Q: The target is a cupin type-2 domain-containing protein from Alphaproteobacteria.

Target sequence: MLPLVTLRALALQTQSHGEAYEARLAAVAGPLGAKHLGARYVEISPGKKAWPFHCHHANDELFVILAGTGVLRYGEEEHGVSAGDVVVCPAGGVETAHQLRAGGSEPLCYLAISTMNEPDVLEYPDSGKVAVFAGSAPGGEKAARRLELTVRKNAAIGYWEGEE

Starting minibinder: SKRKRQLEEFKQYLIDAYQEYLEAGGDYDAFLRRMIPLAWSVDSFLAQEPDDPPFESGYGAPGDNFDFDELMQMSAEEQFAYLLQFLEEELQ

The predicted pose of the binder on its target:
Amino acid sequence: MLPLVTLRALALQTQSHGEAYEARLAAVAGPLGAKHLGARYVEISPGKKAWPFHCHHANDELFVILAGTGVLRYGEEEHGVSAGDVVVCPAGGVETAHQLRAGGSEPLCYLAISTMNEPDVLEYPDSGKVAVFAGSAPGGEKAARRLELTVRKNAAIGYWEGEE
Amino acid sequence: SKRKRQLEEFKQYLIDAYQEYLEAGGDYDAFLRRMIPLAWSVDSFLAQEPDDPPFESGYGAPGDNFDFDELMQMSAEEQFAYLLQFLEEELQ
Repeated sequence: MLPLVTLRALALQTQSHGEAYEARLAAVAGPLGAKHLGARYVEISPGKKAWPFHCHHANDELFVILAGTGVLRYGEEEHGVSAGDVVVCPAGGVETAHQLRAGGSEPLCYLAISTMNEPDVLEYPDSGKVAVFAGSAPGGEKAARRLELTVRKNAAIGYWEGEE
Repeated sequence: SKRKRQLEEFKQYLIDAYQEYLEAGGDYDAFLRRMIPLAWSVDSFLAQEPDDPPFESGYGAPGDNFDFDELMQMSAEEQFAYLLQFLEEELQ
């Protein structure tokens, strides 16, 4: 396994949803054999977001901003970001929820790094959803996934429901 | 379609990378550094389900289209031919 890549030389894929989400990305850590860290290179298209506002209960995330400008939503705050900034989003609840969006004129380019702990629980405060992952971390091996689901947070039922 | 455009981009990347390999005098390690991440990206892209979060499929959850140990044992010429044929078949 070769130990390095050049970020600007990676073959990127485009992922998008609706009018608000568009980014180009490539995996970094997995292809180089990492098992406990996830890493990918990301270019968020001008004016867009890459993924919904969310938090991870079991995983830290770290973003190294390489080029462009944008805005970080973090908890209930917003912060401008630019090249050279490092963002740390520790494992936690909605107070650690985060989302990057690119400024309007240039892509926001960054290296996204995370721990790969499982099980993990994600919350999506904007849409009122919760997701769970067991067997592998979010973004980890699908063959190892034992449980994965996304549900509305307000769909909870009583502990004894369905028990006799 | 988005799928077709993405696969064409992977194919063009492969063609360009191989041309650069030849022009650089056959630097195998440099070529391999591009081919393993490319194959991983192709594999992950094809493994996506319609309802999968894009974020999750992009972190490096490969599919099962390639044996990466076998790919690493190929020559640059074999890697190029193999991946090109695979991509062309996916584009049909």

A: All structures and outcomes here are computed predictions, not measurements.

Q: Would the binder swaps Gln6Leu+Gly58Val+Ala61Gln hurt its grip on the target?

A: Yes, predicted binding weakens, so the starting design remains the baseline. Leu6 cannot make Gln6's hydrogen bonds to the backbone of target Leu12 and Thr14, and binder Glu9 loses its salt bridge to target Arg24. In the binder's loop, Val58 finds no lasting partner, while position 61 moves from target Gly140 to Glu141.

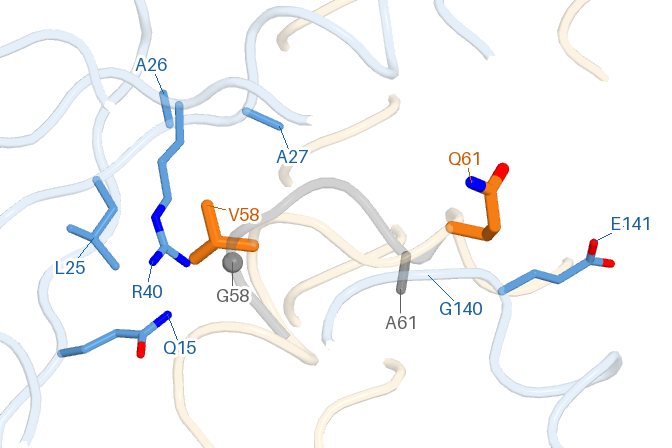
Ala61Gln and Gly58Val near target Arg40, Gly140 and Glu141, with old side chains gray, new ones orange and target residues blue. Only one of the repeated predictions is pictured each time, with dashes for its possible hydrogen bonds; the discussion ignores those that don't recur across predictions.

Q: If Pro37Lys+Glu56Asp were made, would the binder lose grip?

A: Yes, its modelled grip loosens sharply. Lys37, in helix 2, keeps proline's contacts with target Leu10 and Pro31. Asp56 leaves target Phe133 and Pro138 for a salt bridge with Lys142, but nearby target Glu148 may repel it.

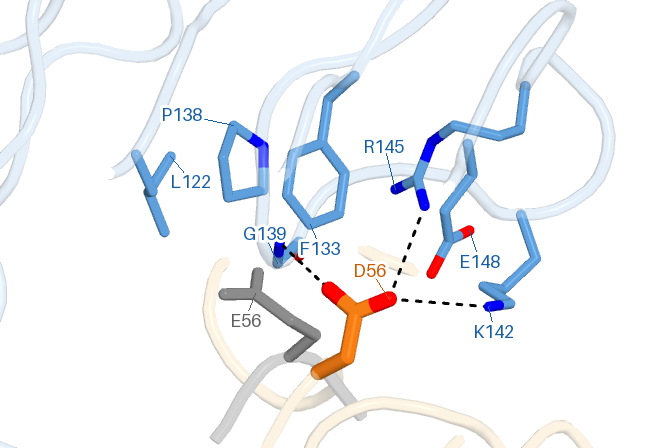
Glu56Asp with target Phe133, Pro138, Lys142 and Glu148.

Q: Does Phe10Asp+Arg33Leu+Pro54Ile sacrifice binding strength?

A: No, predicted strength is roughly preserved, and the baseline stays. Position 10 trades packing against target Ala11 for a hydrogen bond to Gln13. Leu33 still meets target Leu2 and Leu4, and Ile54 still meets target Gln15, which may be why little changes.

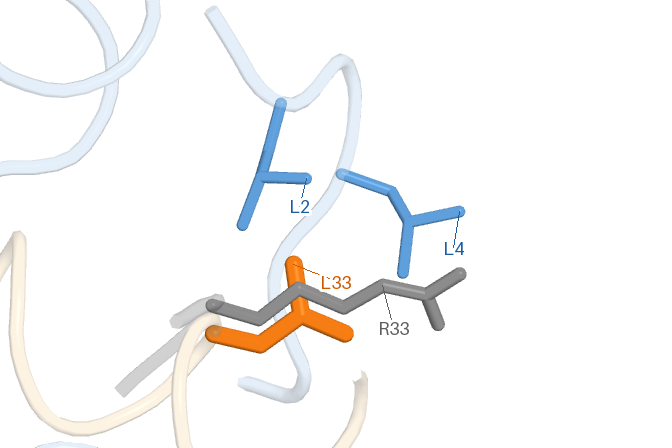
Arg33Leu beside target Leu2 and Leu4.

Q: What happens to binding when the binder carries Glu9Arg+Tyr13Lys?

A: It is predicted to deteriorate badly. Reversing the charge at position 9, in helix 1, replaces the salt bridge to target Arg24 with a hydrogen bond to Thr14. Lys13 still touches target Ala11, but loses tyrosine's contact with Leu10 and its bond to the Ala9 backbone. Either swap could be responsible.

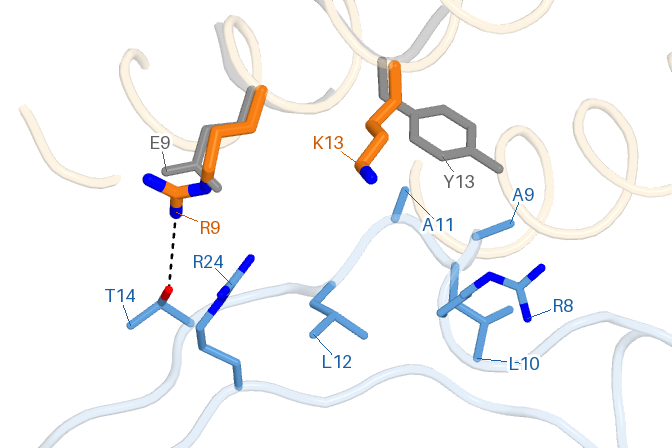
Tyr13Lys and Glu9Arg with target Ala9, Ala11, Thr14 and Arg24.

Q: Does Phe10Trp+Phe55Glu leave affinity unchanged?

A: No, predicted affinity increases, and this candidate becomes the baseline. Phe10 rests against target Ala11, whereas tryptophan, with its ring NH, bonds to the target's Leu12 backbone and lies against Gln13. In the loop, Glu55 exchanges packing against target Arg40 and Trp51 for Pro138 and Gly139, hydrogen-bonding to the latter's backbone. Both new bonds plausibly help.

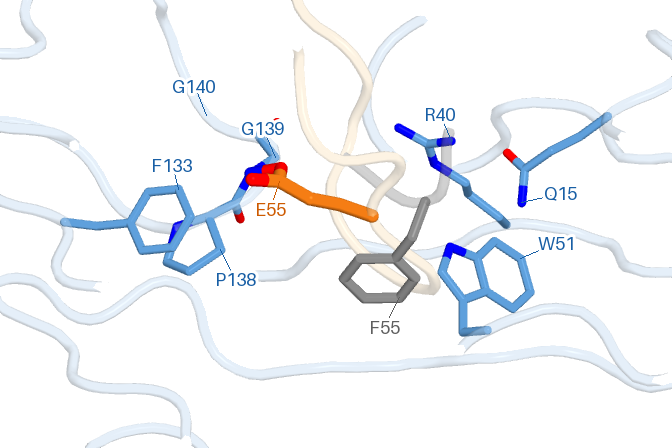
Phe55Glu among target Arg40, Trp51, Pro138 and Gly139.

Q: Would adding Gln6Thr+Gly58Tyr hurt the grip?

A: Yes, computed binding weakens greatly. Threonine appears too short to keep Gln6's bonds to target Leu12 and Thr14. Tyr58 adds contacts with target Glu61 and Ala112, but its binder neighbour Tyr59 loses a backbone bond to target Gly139.

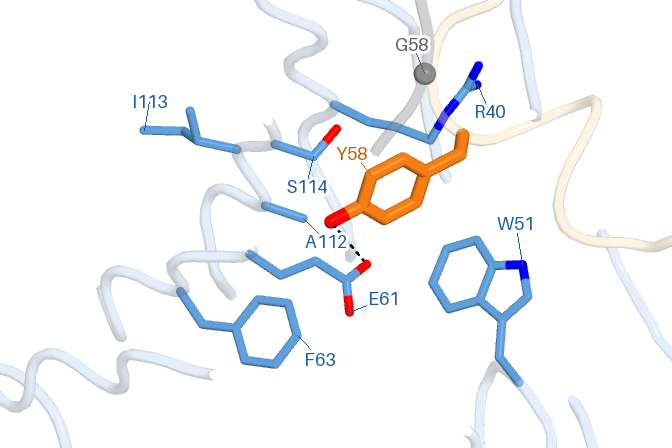
Gly58Tyr with target Arg40, Glu61 and Ala112.

Q: If Glu9Thr+Pro54Asp were made, would the binder lose grip?

A: Yes, its grip is expected to loosen. Thr9 gives up the salt bridge to target Arg24. Pro54 in this baseline lies against target Gln15 and Trp51, also bonding to Trp51 through the backbone, while Asp54 meets only target Leu25.

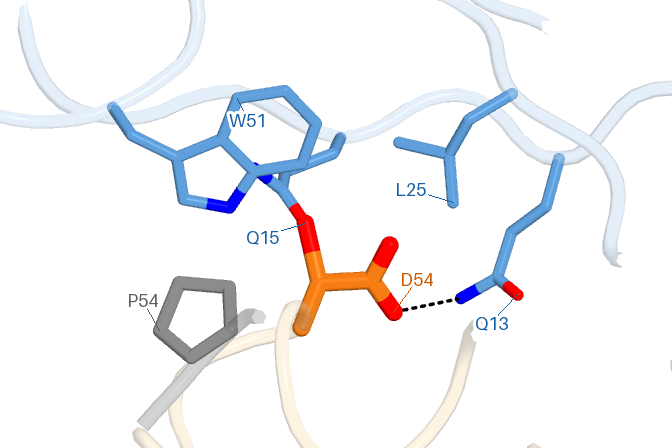
Pro54Asp near target Gln15, Leu25 and Trp51.

Q: Does Gln6Arg+Ile36Leu+Glu56Asp sacrifice strength?

A: Yes, much predicted strength is lost, and the binder shifts on the target. Arg6 keeps the bond to target Thr14 but not Leu12, and position 36 stays peripheral. Asp56 leaves target Trp51, Phe63 and Tyr110 to pair with Arg145, again near the negative Glu148.

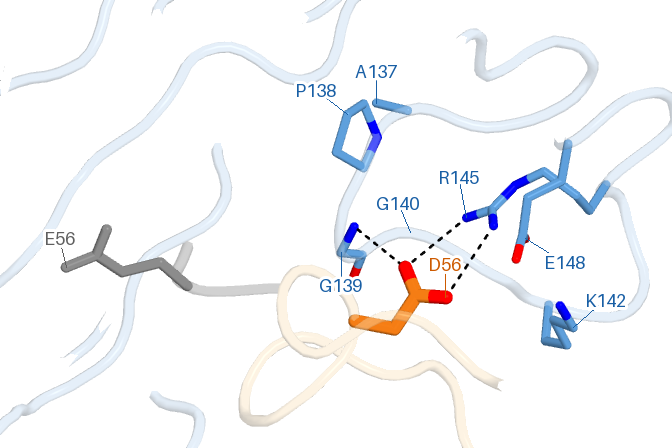
Glu56Asp near target Gly139, Arg145 and Glu148, with the old binder overlaid on the new pose.

Q: What happens to binding with Pro37Ile+Pro53Val+Glu56Phe?

A: It deteriorates in the prediction. Ile37 and Val53 retain the prolines' partners. Phe56 cannot form glutamate's hydrogen bond to target Tyr110 and settles against target His56, Leu122, Pro138 and Gly139. Neighbouring binder residues also lose contacts, suggesting a disturbed loop.

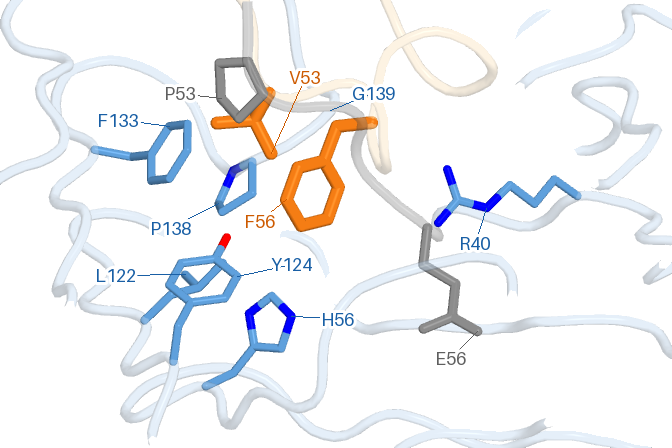
Glu56Phe and Pro53Val near target His56, Leu122 and Phe133, with the old binder overlaid on the new pose.

Q: Does Trp40Asn+Gln48Ile+Tyr59Leu leave affinity intact?

A: No, modelled affinity drops. Asn40 keeps target Pro31 but loses Gly30, and position 48 only grazes target Gln13 either way. Leu59 lacks tyrosine's contacts with target Ala29 and Gly140 and its bond to the Glu141 backbone. The aromatic rings probably cover this surface better.

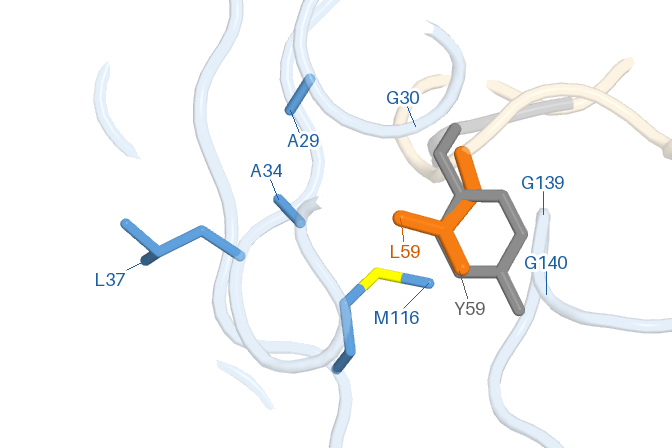
Tyr59Leu with target Ala29, Gly30, Met116 and Gly140.

Q: Would Glu56Ser+Ser57Glu+Gly58Ala hurt the grip?

A: No, predicted binding improves, making this the baseline. The loop residues hand their roles along. Glu57 takes over target Trp51 and Phe63 from Glu56, while Ala58 inherits Ser57's contacts with target Ala39, Ile113 and Ser114. Ser56 touches target Pro138 and bonds through its backbone to Arg40. The loop may sit better this way, though no single swap can be credited.

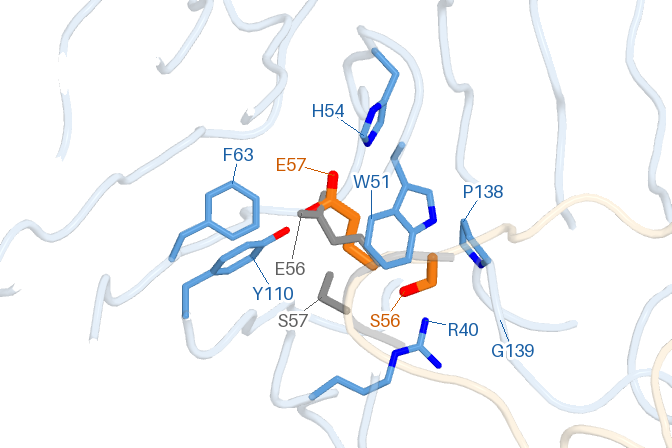
Ser57Glu and Glu56Ser with target Arg40, Trp51, Phe63 and Pro138.

Q: If Leu32Met+Pro37Asp were added, would the binder lose grip?

A: Yes, its computed grip loosens. Leu32 only brushes target Leu2, and Met32 reaches target Met1. Asp37, however, largely withdraws from the nonpolar target Leu10 and Pro31, and binder Tyr13 and Arg34 lose bonds to the target backbone.

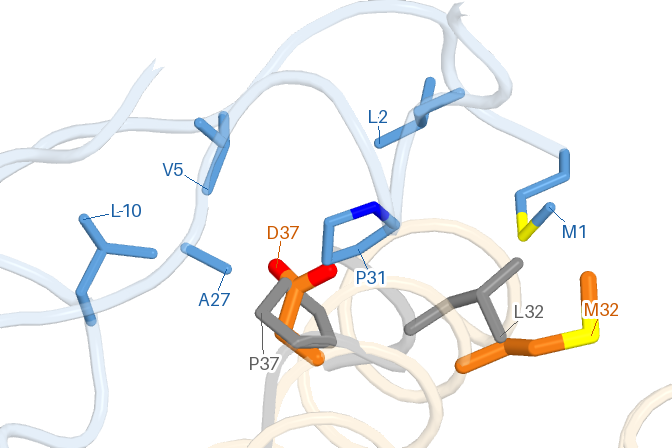
Pro37Asp and Leu32Met with target Met1, Leu10 and Pro31.

Q: Does Tyr13Leu+Tyr59Met sacrifice strength?

A: Yes, predicted strength falls steeply. Leu13 has neither ring nor hydroxyl, and loses target Leu10 along with the bonds to the Ala9 and Ala11 backbone. Met59 keeps tyrosine's partners except target Gly140, so position 13 looks the likelier cause.

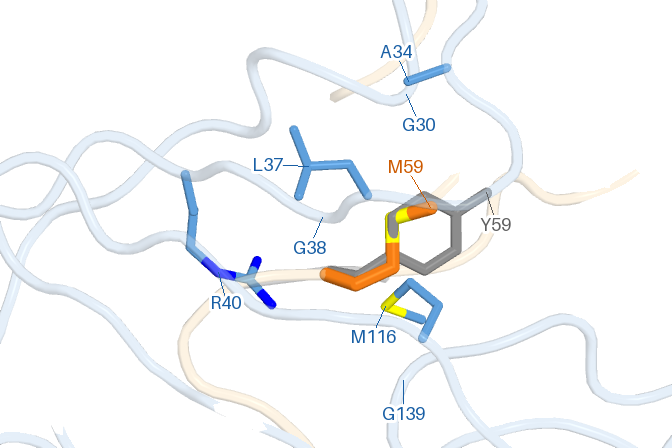
Tyr59Met near target Gly38, Arg40, Met116 and Gly139.

Q: What happens to binding with Gln6His+Arg34Glu+Glu57His?

A: It is expected to deteriorate severely. His6 loses the bond to target Leu12, and Glu34 the bond to target Ala9. His57 stays against target Trp51 and Phe63, bonds to Tyr110 and removes a like charge near Glu61. That apparently cannot offset the losses, which include binder Glu9's salt bridge.

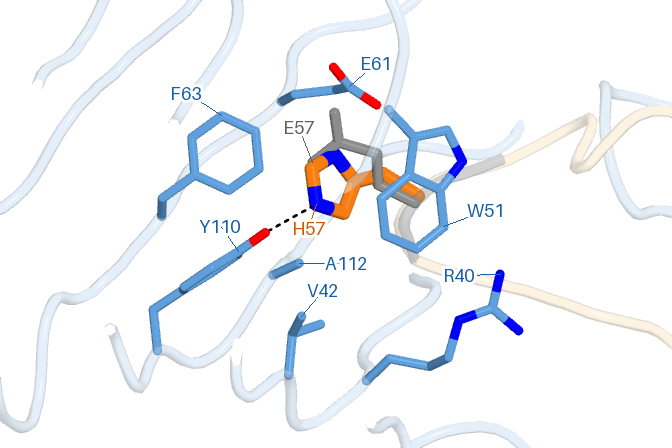
Glu57His among target Trp51, Glu61, Phe63 and Tyr110.

Q: Does Pro37Asp+Ala61Leu leave affinity intact?

A: Yes, predicted affinity is about level, and the baseline stays. Leu61 repeats alanine's backbone bond to target Gly139 and its packing against Gly140 and Glu141. Asp37 loses target Pro31 but here holds Leu10. Aspartate can therefore be tolerated, and the contacts don't clearly explain why it fares differently alongside Met32.

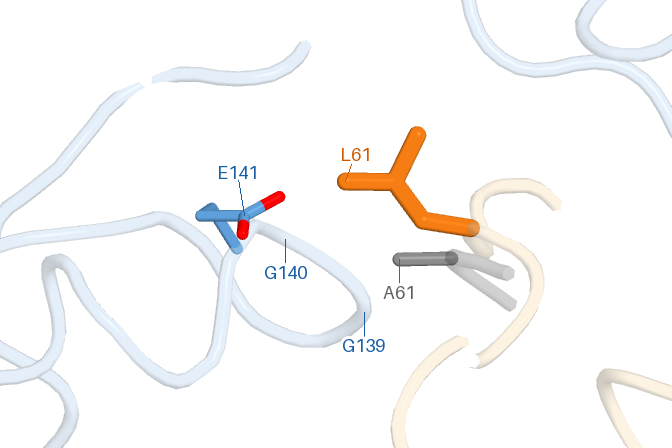
Ala61Leu beside target Gly139, Gly140 and Glu141.

Q: Would Glu9Ser+Ser56Ala+Tyr59Leu hurt the grip?

A: Yes, modelled binding weakens. Ala56 preserves serine's contacts, but Ser9 cannot form the salt bridge to target Arg24, and Leu59 loses target Gly38. Those losses are the likelier explanation.

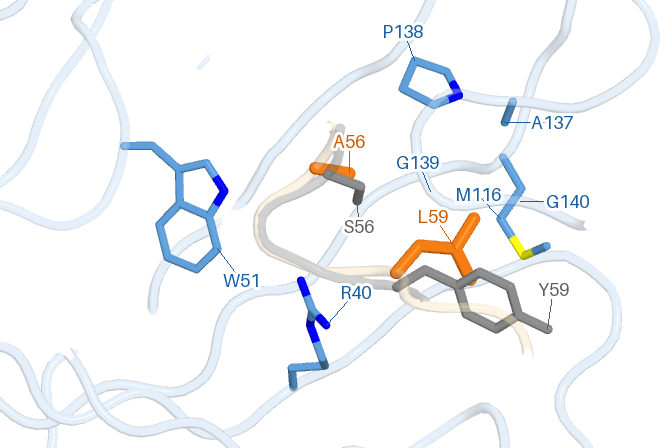
Tyr59Leu and Ser56Ala with target Arg40, Met116 and Pro138.

Q: Which design is best overall?

A: The one carrying Phe10Trp+Phe55Glu+Glu56Ser+Ser57Glu+Gly58Ala, which is predicted to bind far better than the start.

Final sequence: SKRKRQLEEWKQYLIDAYQEYLEAGGDYDAFLRRMIPLAWSVDSFLAQEPDDPPESEAYGAPGDNFDFDELMQMSAEEQFAYLLQFLEEELQ

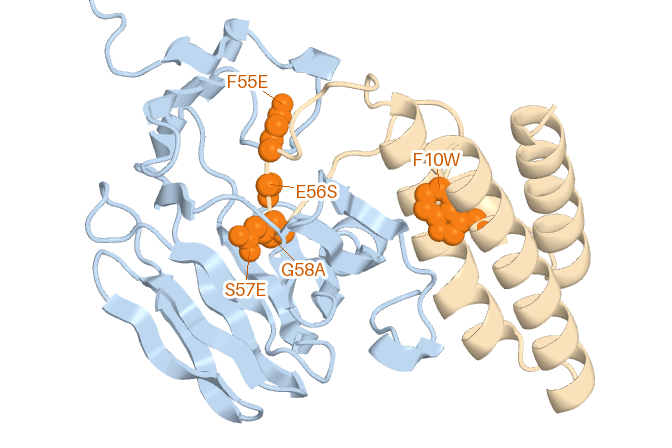
The whole final complex, with the target pale blue, the binder pale orange and side chains that differ from the start as orange spheres.

Q: What does this target want from a binder?

A: The predictions favor a first helix that hydrogen-bonds to the target backbone between Ala9 and Thr14, using binder Gln6, Trp10 and Tyr13, with an acidic Glu9 facing target Arg24. On helix 2, Pro37 and Trp40 offer nonpolar surface to target Leu10, Gly30 and Pro31.

In the loop, they favor Glu55 near target Gly139 and Arg145, a small residue at 56 whose backbone meets target Arg40, and Glu57 reaching target Trp51 and Phe63. A compact Ala58 fits against the target's strands, and an aromatic Tyr59 covers target Met116 and nearby glycines.

Since the swaps come in groups, individual blame is uncertain. Still, every candidate that replaces binder Gln6, Glu9, Tyr13 or Tyr59, puts aspartate or phenylalanine at 56, or puts valine or tyrosine at 58 is predicted to bind worse, so those are the changes to avoid.